User: The target is a DUF1877 family protein from Pirellulaceae: MLGRGYYLALAREHAKRLFGMKEDAELAAFMDELKTAPEMKKSDRVLDIGSVWDPLHRIMTDGELDPSGGDFPESHIVLGGRQLHHGSDFSSILIRPDMVGFVSEALNGLKQIEVRAKFDALPASYTKPRGDKEFAELWLAVQKMRVFFDAAAENLEAVVFTVKYA
The starting design is a 72-residue minibinder: MSEEEEEELLEELERIFERNLRYYEKALEKYGEDDGFVSPDFLSALKIFLARRAGRLEERFREEEEEEEEEE

Backbone model:
Amino acid sequence: MLGRGYYLALAREHAKRLFGMKEDAELAAFMDELKTAPEMKKSDRVLDIGSVWDPLHRIMTDGELDPSGGDFPESHIVLGGRQLHHGSDFSSILIRPDMVGFVSEALNGLKQIEVRAKFDALPASYTKPRGDKEFAELWLAVQKMRVFFDAAAENLEAVVFTVKYA
Amino acid sequence: MSEEEEEELLEELERIFERNLRYYEKALEKYGEDDGFVSPDFLSALKIFLARRAGRLEERFREEEEEEEEEE
């Protein structure tokens, strides 16, 4: 199950709209709205990490793509936050404003050599290539996430990870 | 663990404590207590984070000491 993952930093007004949503259809439409909104792009509140979210979650947790795997704070980097969706067509995962700083600190604390070792050791359930090129793309995404989460924490904004499954 | 490593550990934990407590206090001001945007578990999360970061730093210092001993 592959999809393109996005992080969205939510200003207060967007966060209030999100917290009022109860249905997957509303939520999915809102995620699509925010991913393409000019004001979101201009303010660097959208981060596209492509397919990197999959190996990254596995690296940070138990090697599997299980939202409940691993432990706080690493588990919350990708899938482990508060699940907003109900079905299986997409995921949207929330980190509340006061918790974003912990995820930021977790990202900032990562050591490249340790992340590489875990990437190399991913179990057979991870079937994508895992060479030097793939690791470089993953590590670049981590560096972009550091900047993204640090800014969101400083702005006291919620962060949503969202991905549509094909 | 050396005295320098202990000072580094304590400085890092204090920085994280102060930074995230500040974020919590400012989030309370921005969103209010009743909005549900501020986590009721914040203090527990902070404790867990600090404990785990301390354990990781101690593990890294131990590994560095073992590498230095092997080089001798």
How does it sit?

Advisor: Its first helix runs past target Glu105, Glu154 and Leu156, a loop reaches target Phe19 and Asp98, and its second helix covers target Phe72 and Phe102. Every structure and binding change here is computed, not measured.

User: For the first trial, is Y24F with D35E bad news for binding?

Advisor: Yes, predicted binding suffers badly. Binder residue 24 still rests against target Asp98 without its hydroxyl, but the longer Glu35 loses the loop's salt bridge to target Arg12. Either swap could be responsible, and neither is kept.

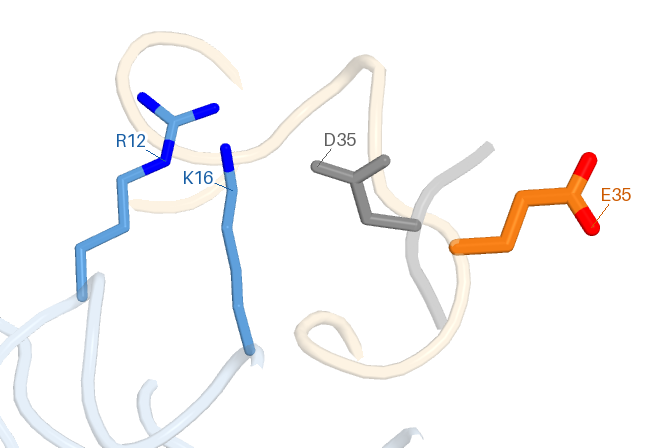
D35E near target Arg12 and Lys16, with the old side chain gray, the new one orange and target residues blue. Throughout, dashed lines are the polar contacts of just the one model drawn; the discussion ignores those that don't recur across predictions.

User: Could R22Y with R60Y weaken the interaction?

Advisor: Yes, it likely weakens it greatly. Binder Arg22 only grazes target Glu154, while Arg60 pairs with target Glu114 and hydrogen-bonds to the Gly109 backbone. The variant cannot be placed reliably, perhaps because neutral tyrosines give up attraction to those glutamates.

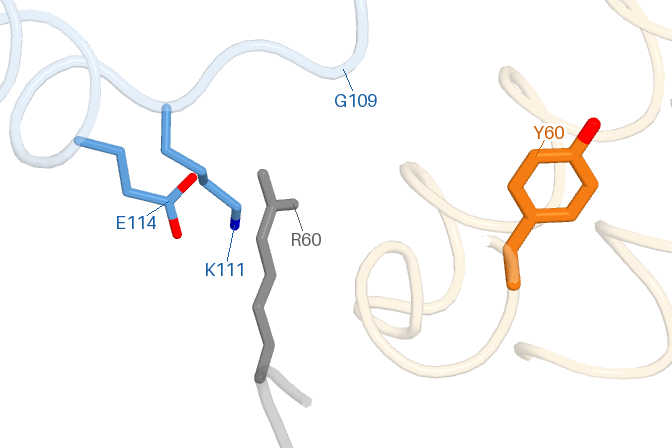
R60Y overlaid on the earlier pose, near target Gly109, Lys111 and Glu114.

User: Should I expect K30D to boost binding?

Advisor: No, expect a steep decline. Lys30, late in the binder's first helix, lies against target Leu156 and hydrogen-bonds to the Asn155 backbone. No dependable pose emerges with aspartate, which plausibly lacks the reach and the donor group needed.

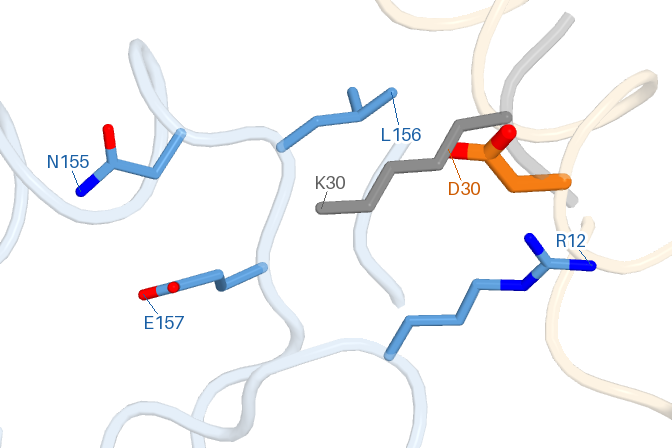
K30D near target Arg12, Asn155, Leu156 and Glu157.

User: Is K26R bad news, then?

Advisor: No, good news: predicted binding rises. In the first helix, arginine keeps lysine's contact with target Leu156 and adds a hydrogen bond to the target's Glu154 backbone, which may outweigh contacts lost by binder Ile16 and Asn20. This becomes the parent sequence, the base for further swaps.

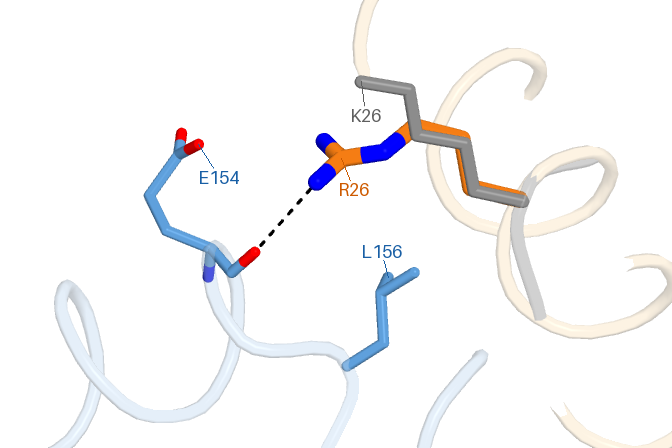
K26R near target Glu154 and Leu156.

User: Could A45I weaken the interaction?

Advisor: Yes, it is predicted to be much weaker. From the second helix, isoleucine meets target Phe72, Met99 and Phe102, as alanine does. Contacts shift elsewhere, with binder Ser39 losing a hydrogen bond to target Asp98, so the branched bulk may disturb a close fit.

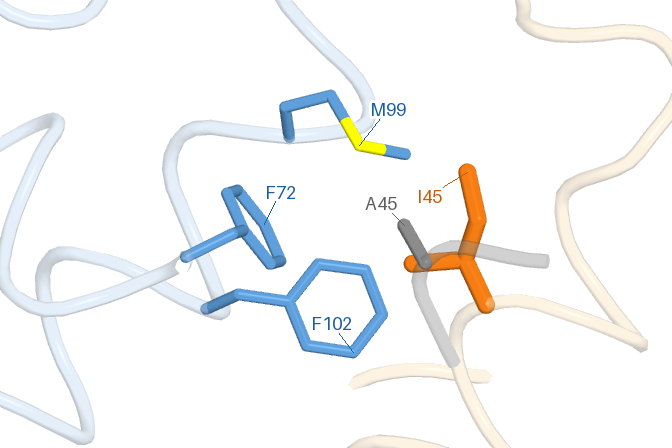
A45I near target Phe72, Met99 and Phe102.

User: Should I expect a boost from V38I?

Advisor: Yes, a boost is predicted, and the parent sequence takes the swap. Valine in the binder's loop skims target Asp98, and isoleucine also brushes Arg96. Such light contact hardly explains the gain, though binder Lys30 and Arg52 pick up packing against target Leu156 and Pro73, respectively.

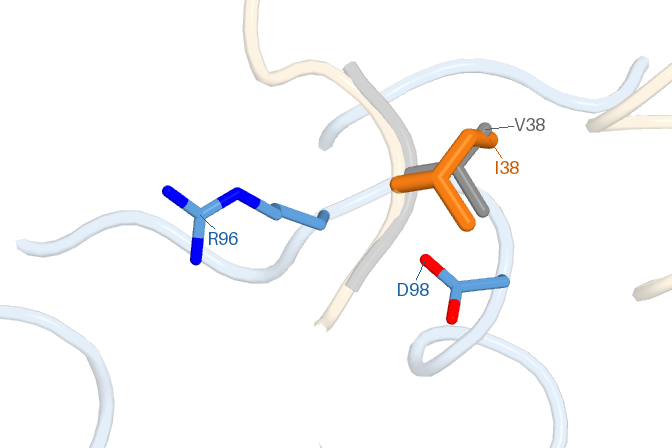
V38I near target Arg96 and Asp98.

User: Does F49I with R52E spell trouble?

Advisor: Yes, computed binding suffers severely, with no trustworthy placement. In the second helix, Phe49 spans target Phe72, Pro73, Phe102 and Glu105, and binder Arg52 pairs with target Glu74. Losing the ring and facing acid with acid could both hurt.

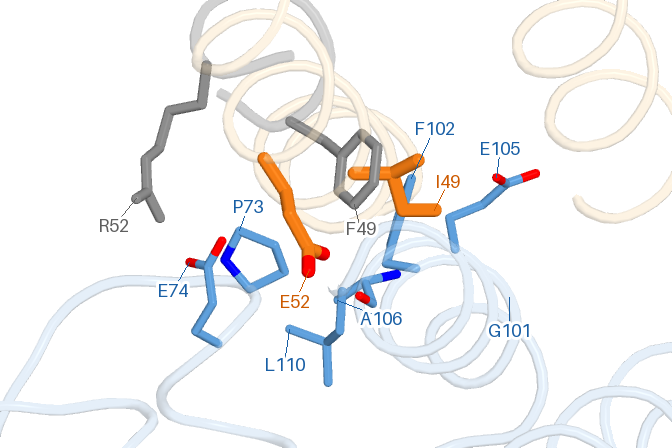
F49I and R52E overlaid on the earlier pose, near target Pro73, Glu74 and Phe102.

User: Could K30D weaken the current parent sequence's binding?

Advisor: Yes, a large loss is predicted again. Binder Lys30 still engages target Asn155 and Leu156, and aspartate again leaves the pose uncertain.

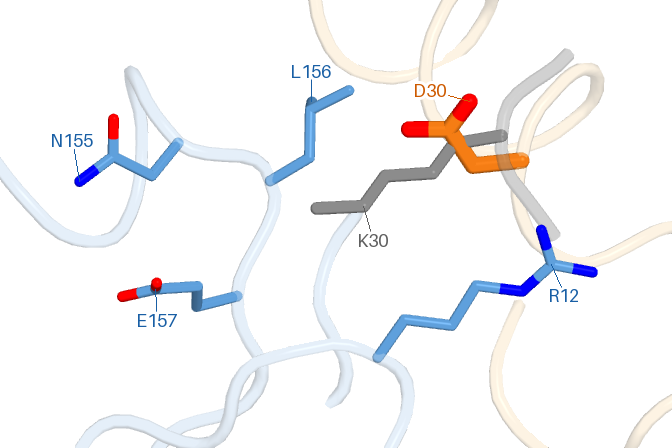
K30D beside target Arg12, Asn155, Leu156 and Glu157.

User: Should Y23I with L46M boost binding?

Advisor: Yes, a boost is expected, and both join the parent sequence. Binder Ile23 keeps only target Ala153 among tyrosine's partners, giving up a hydrogen bond to Glu154, but binder Arg19 now forms a salt bridge with that glutamate. The smaller side chain may make room for it. Binder Met46 touches target Phe102 as leucine does, and the trial cannot separate the swaps.

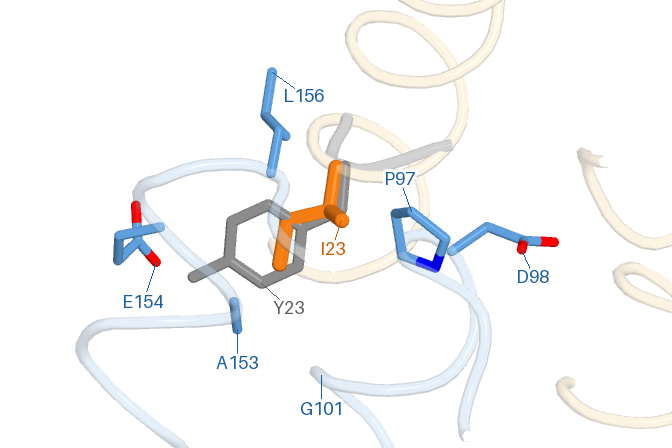
Y23I near target Gly101, Ala153, Glu154 and Leu156.

User: Is R52K with E59R bad news?

Advisor: No, the prediction is neutral. Binder Lys52 preserves arginine's salt bridge to target Glu74, its hydrogen bond to the Phe72 backbone and its packing against Pro73. Binder residue 59 makes no lasting contact either way. The parent sequence stays unchanged.

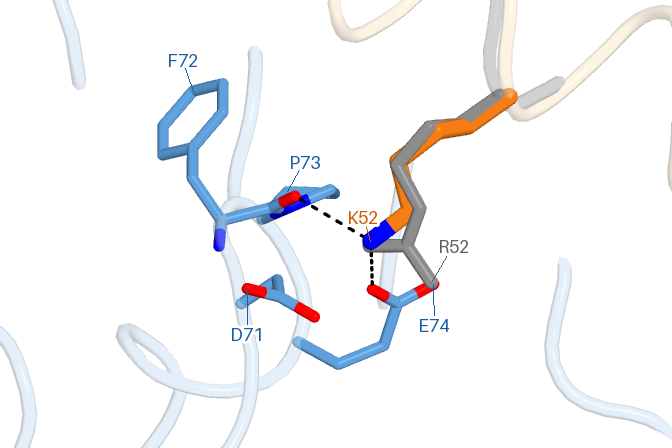
R52K near target Asp71, Phe72, Pro73 and Glu74.

User: Could I16A with F42I weaken the interaction?

Advisor: Yes, it is expected to weaken sharply. Binder residue 16 still touches target Glu105, while residue 42, in the second helix, keeps target Phe102 but loses Met99. Both swaps shrink hydrophobic side chains, so thinner packing may be the cause.

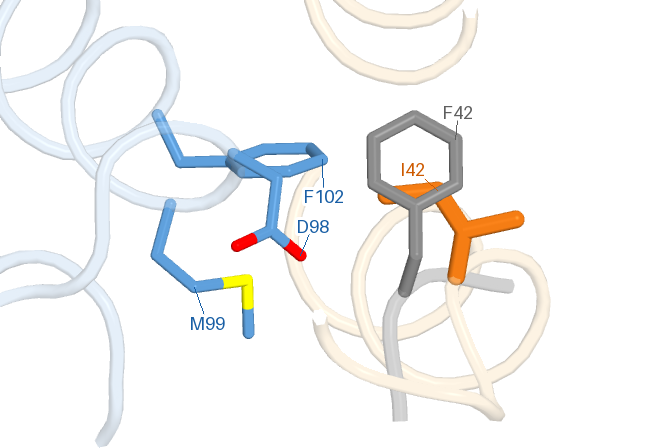
F42I near target Asp98, Met99 and Phe102.

User: Should I expect R52V to help?

Advisor: No, expect a large decline. Valine loses arginine's hold on target Phe72, Pro73 and Glu74. Since lysine retains those contacts, length and positive charge seem to matter here.

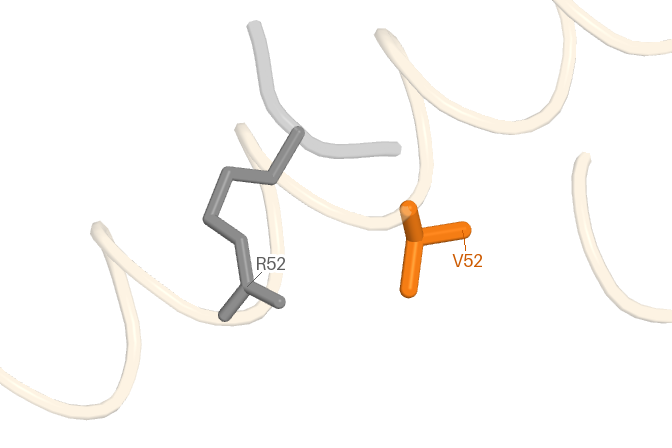
R52V, with the old binder overlaid on the new pose.

User: Is I16Y with F37K bad for binding?

Advisor: Yes, modelled binding falls steeply, and the pose is unresolved. Binder Phe37 lies against target Ala15 and Phe19, a nonpolar patch unlikely to welcome lysine. Tyrosine might also crowd target Glu105, where binder Ile16 sits.

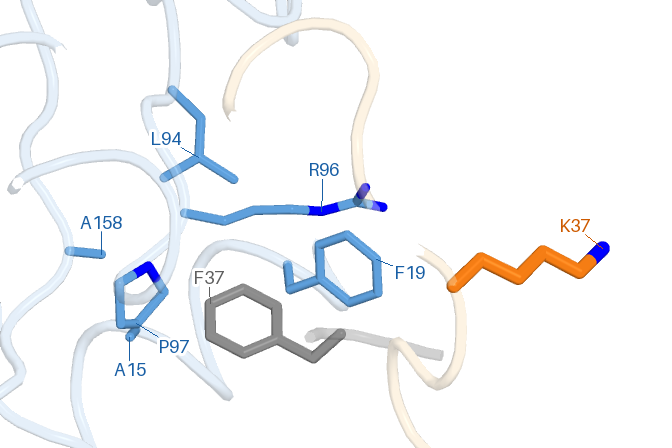
F37K overlaid on the earlier pose, near target Ala15, Phe19 and Pro97.

User: Could I23D weaken the interaction?

Advisor: Yes, the predicted loss is large, with no reliable pose. Binder Ile23 rests on target Ala153, and aspartate would put a charge against that methyl group, near the target's acidic Glu154. Tyrosine and isoleucine both avoid that likely penalty.

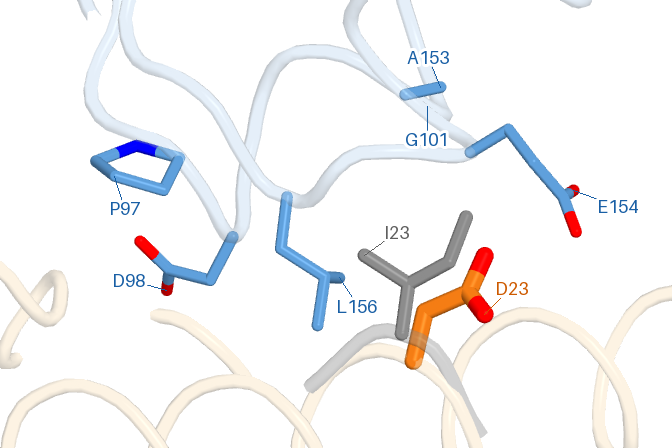
I23D near target Asp98, Ala153 and Glu154.

User: Should I expect a gain from F37E?

Advisor: No, expect a decline. Glutamate in the binder's loop finds no stable partner, losing the ring's contacts with target Ala15 and Phe19. That patch appears to prefer a hydrophobic side chain.

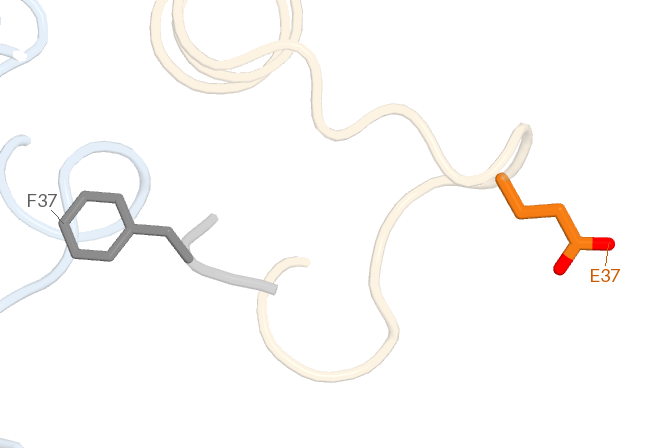
F37E, with the old binder overlaid on the new pose.

User: Is S39E with F49I bad news?

Advisor: Yes, predicted binding suffers heavily. Binder Glu39 gains a salt bridge to target Arg96 but loses serine's contacts with Asp98 and Met99. Binder Ile49 keeps target Phe72, Pro73 and Phe102, yet no longer reaches Glu105 or Ala106. Either loss could matter.

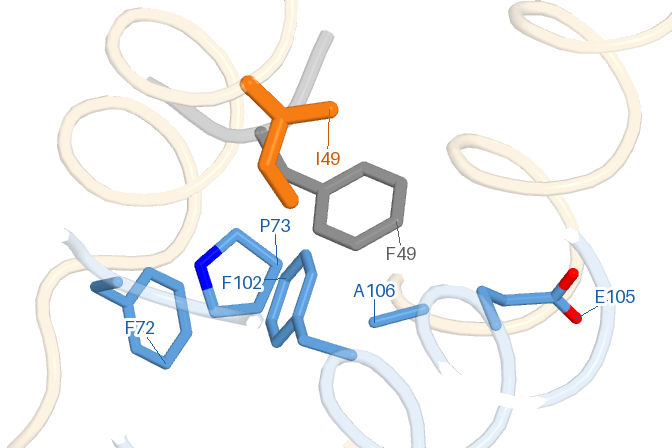
F49I near target Phe72, Pro73, Phe102, Glu105 and Ala106.

User: Which design comes out best?

Advisor: The one carrying Y23I, K26R, V38I and L46M, predicted to bind far better than the start: MSEEEEEELLEELERIFERNLRIYERALEKYGEDDGFISPDFLSAMKIFLARRAGRLEERFREEEEEEEEEE

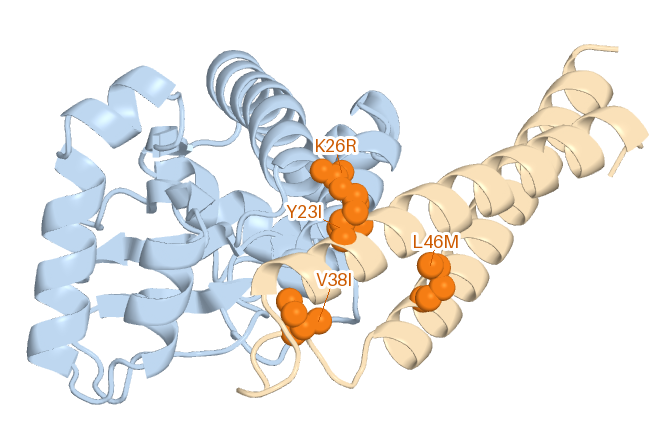
The final complex, with the target pale blue, the binder pale orange and changed side chains as orange spheres.

User: What does this target want from a binder?

Advisor: The predictions favor a hydrophobic center with positive charges around it. Over target Phe72, Met99 and Phe102, that means a small Ala45 and probably aromatic Phe42 and Phe49, although those rings change only in paired swaps. Binder Met46 fits alongside. The binder's loop does best with Phe37 against target Ala15 and Phe19, and with Ile38, while binder Ile23 suits target Ala153.

At the edges, they favor long, basic binder side chains: Arg26 and Lys30 near target Leu156, arginine or lysine at 52 for target Glu74, and, less certainly, Arg60 for target Glu114. Binder Arg19 bridges several target acids, though no swap tests it.

The changes to avoid in the binder are acids at 23, 30 or 37, branched bulk at 45, and a short, uncharged side chain at 52.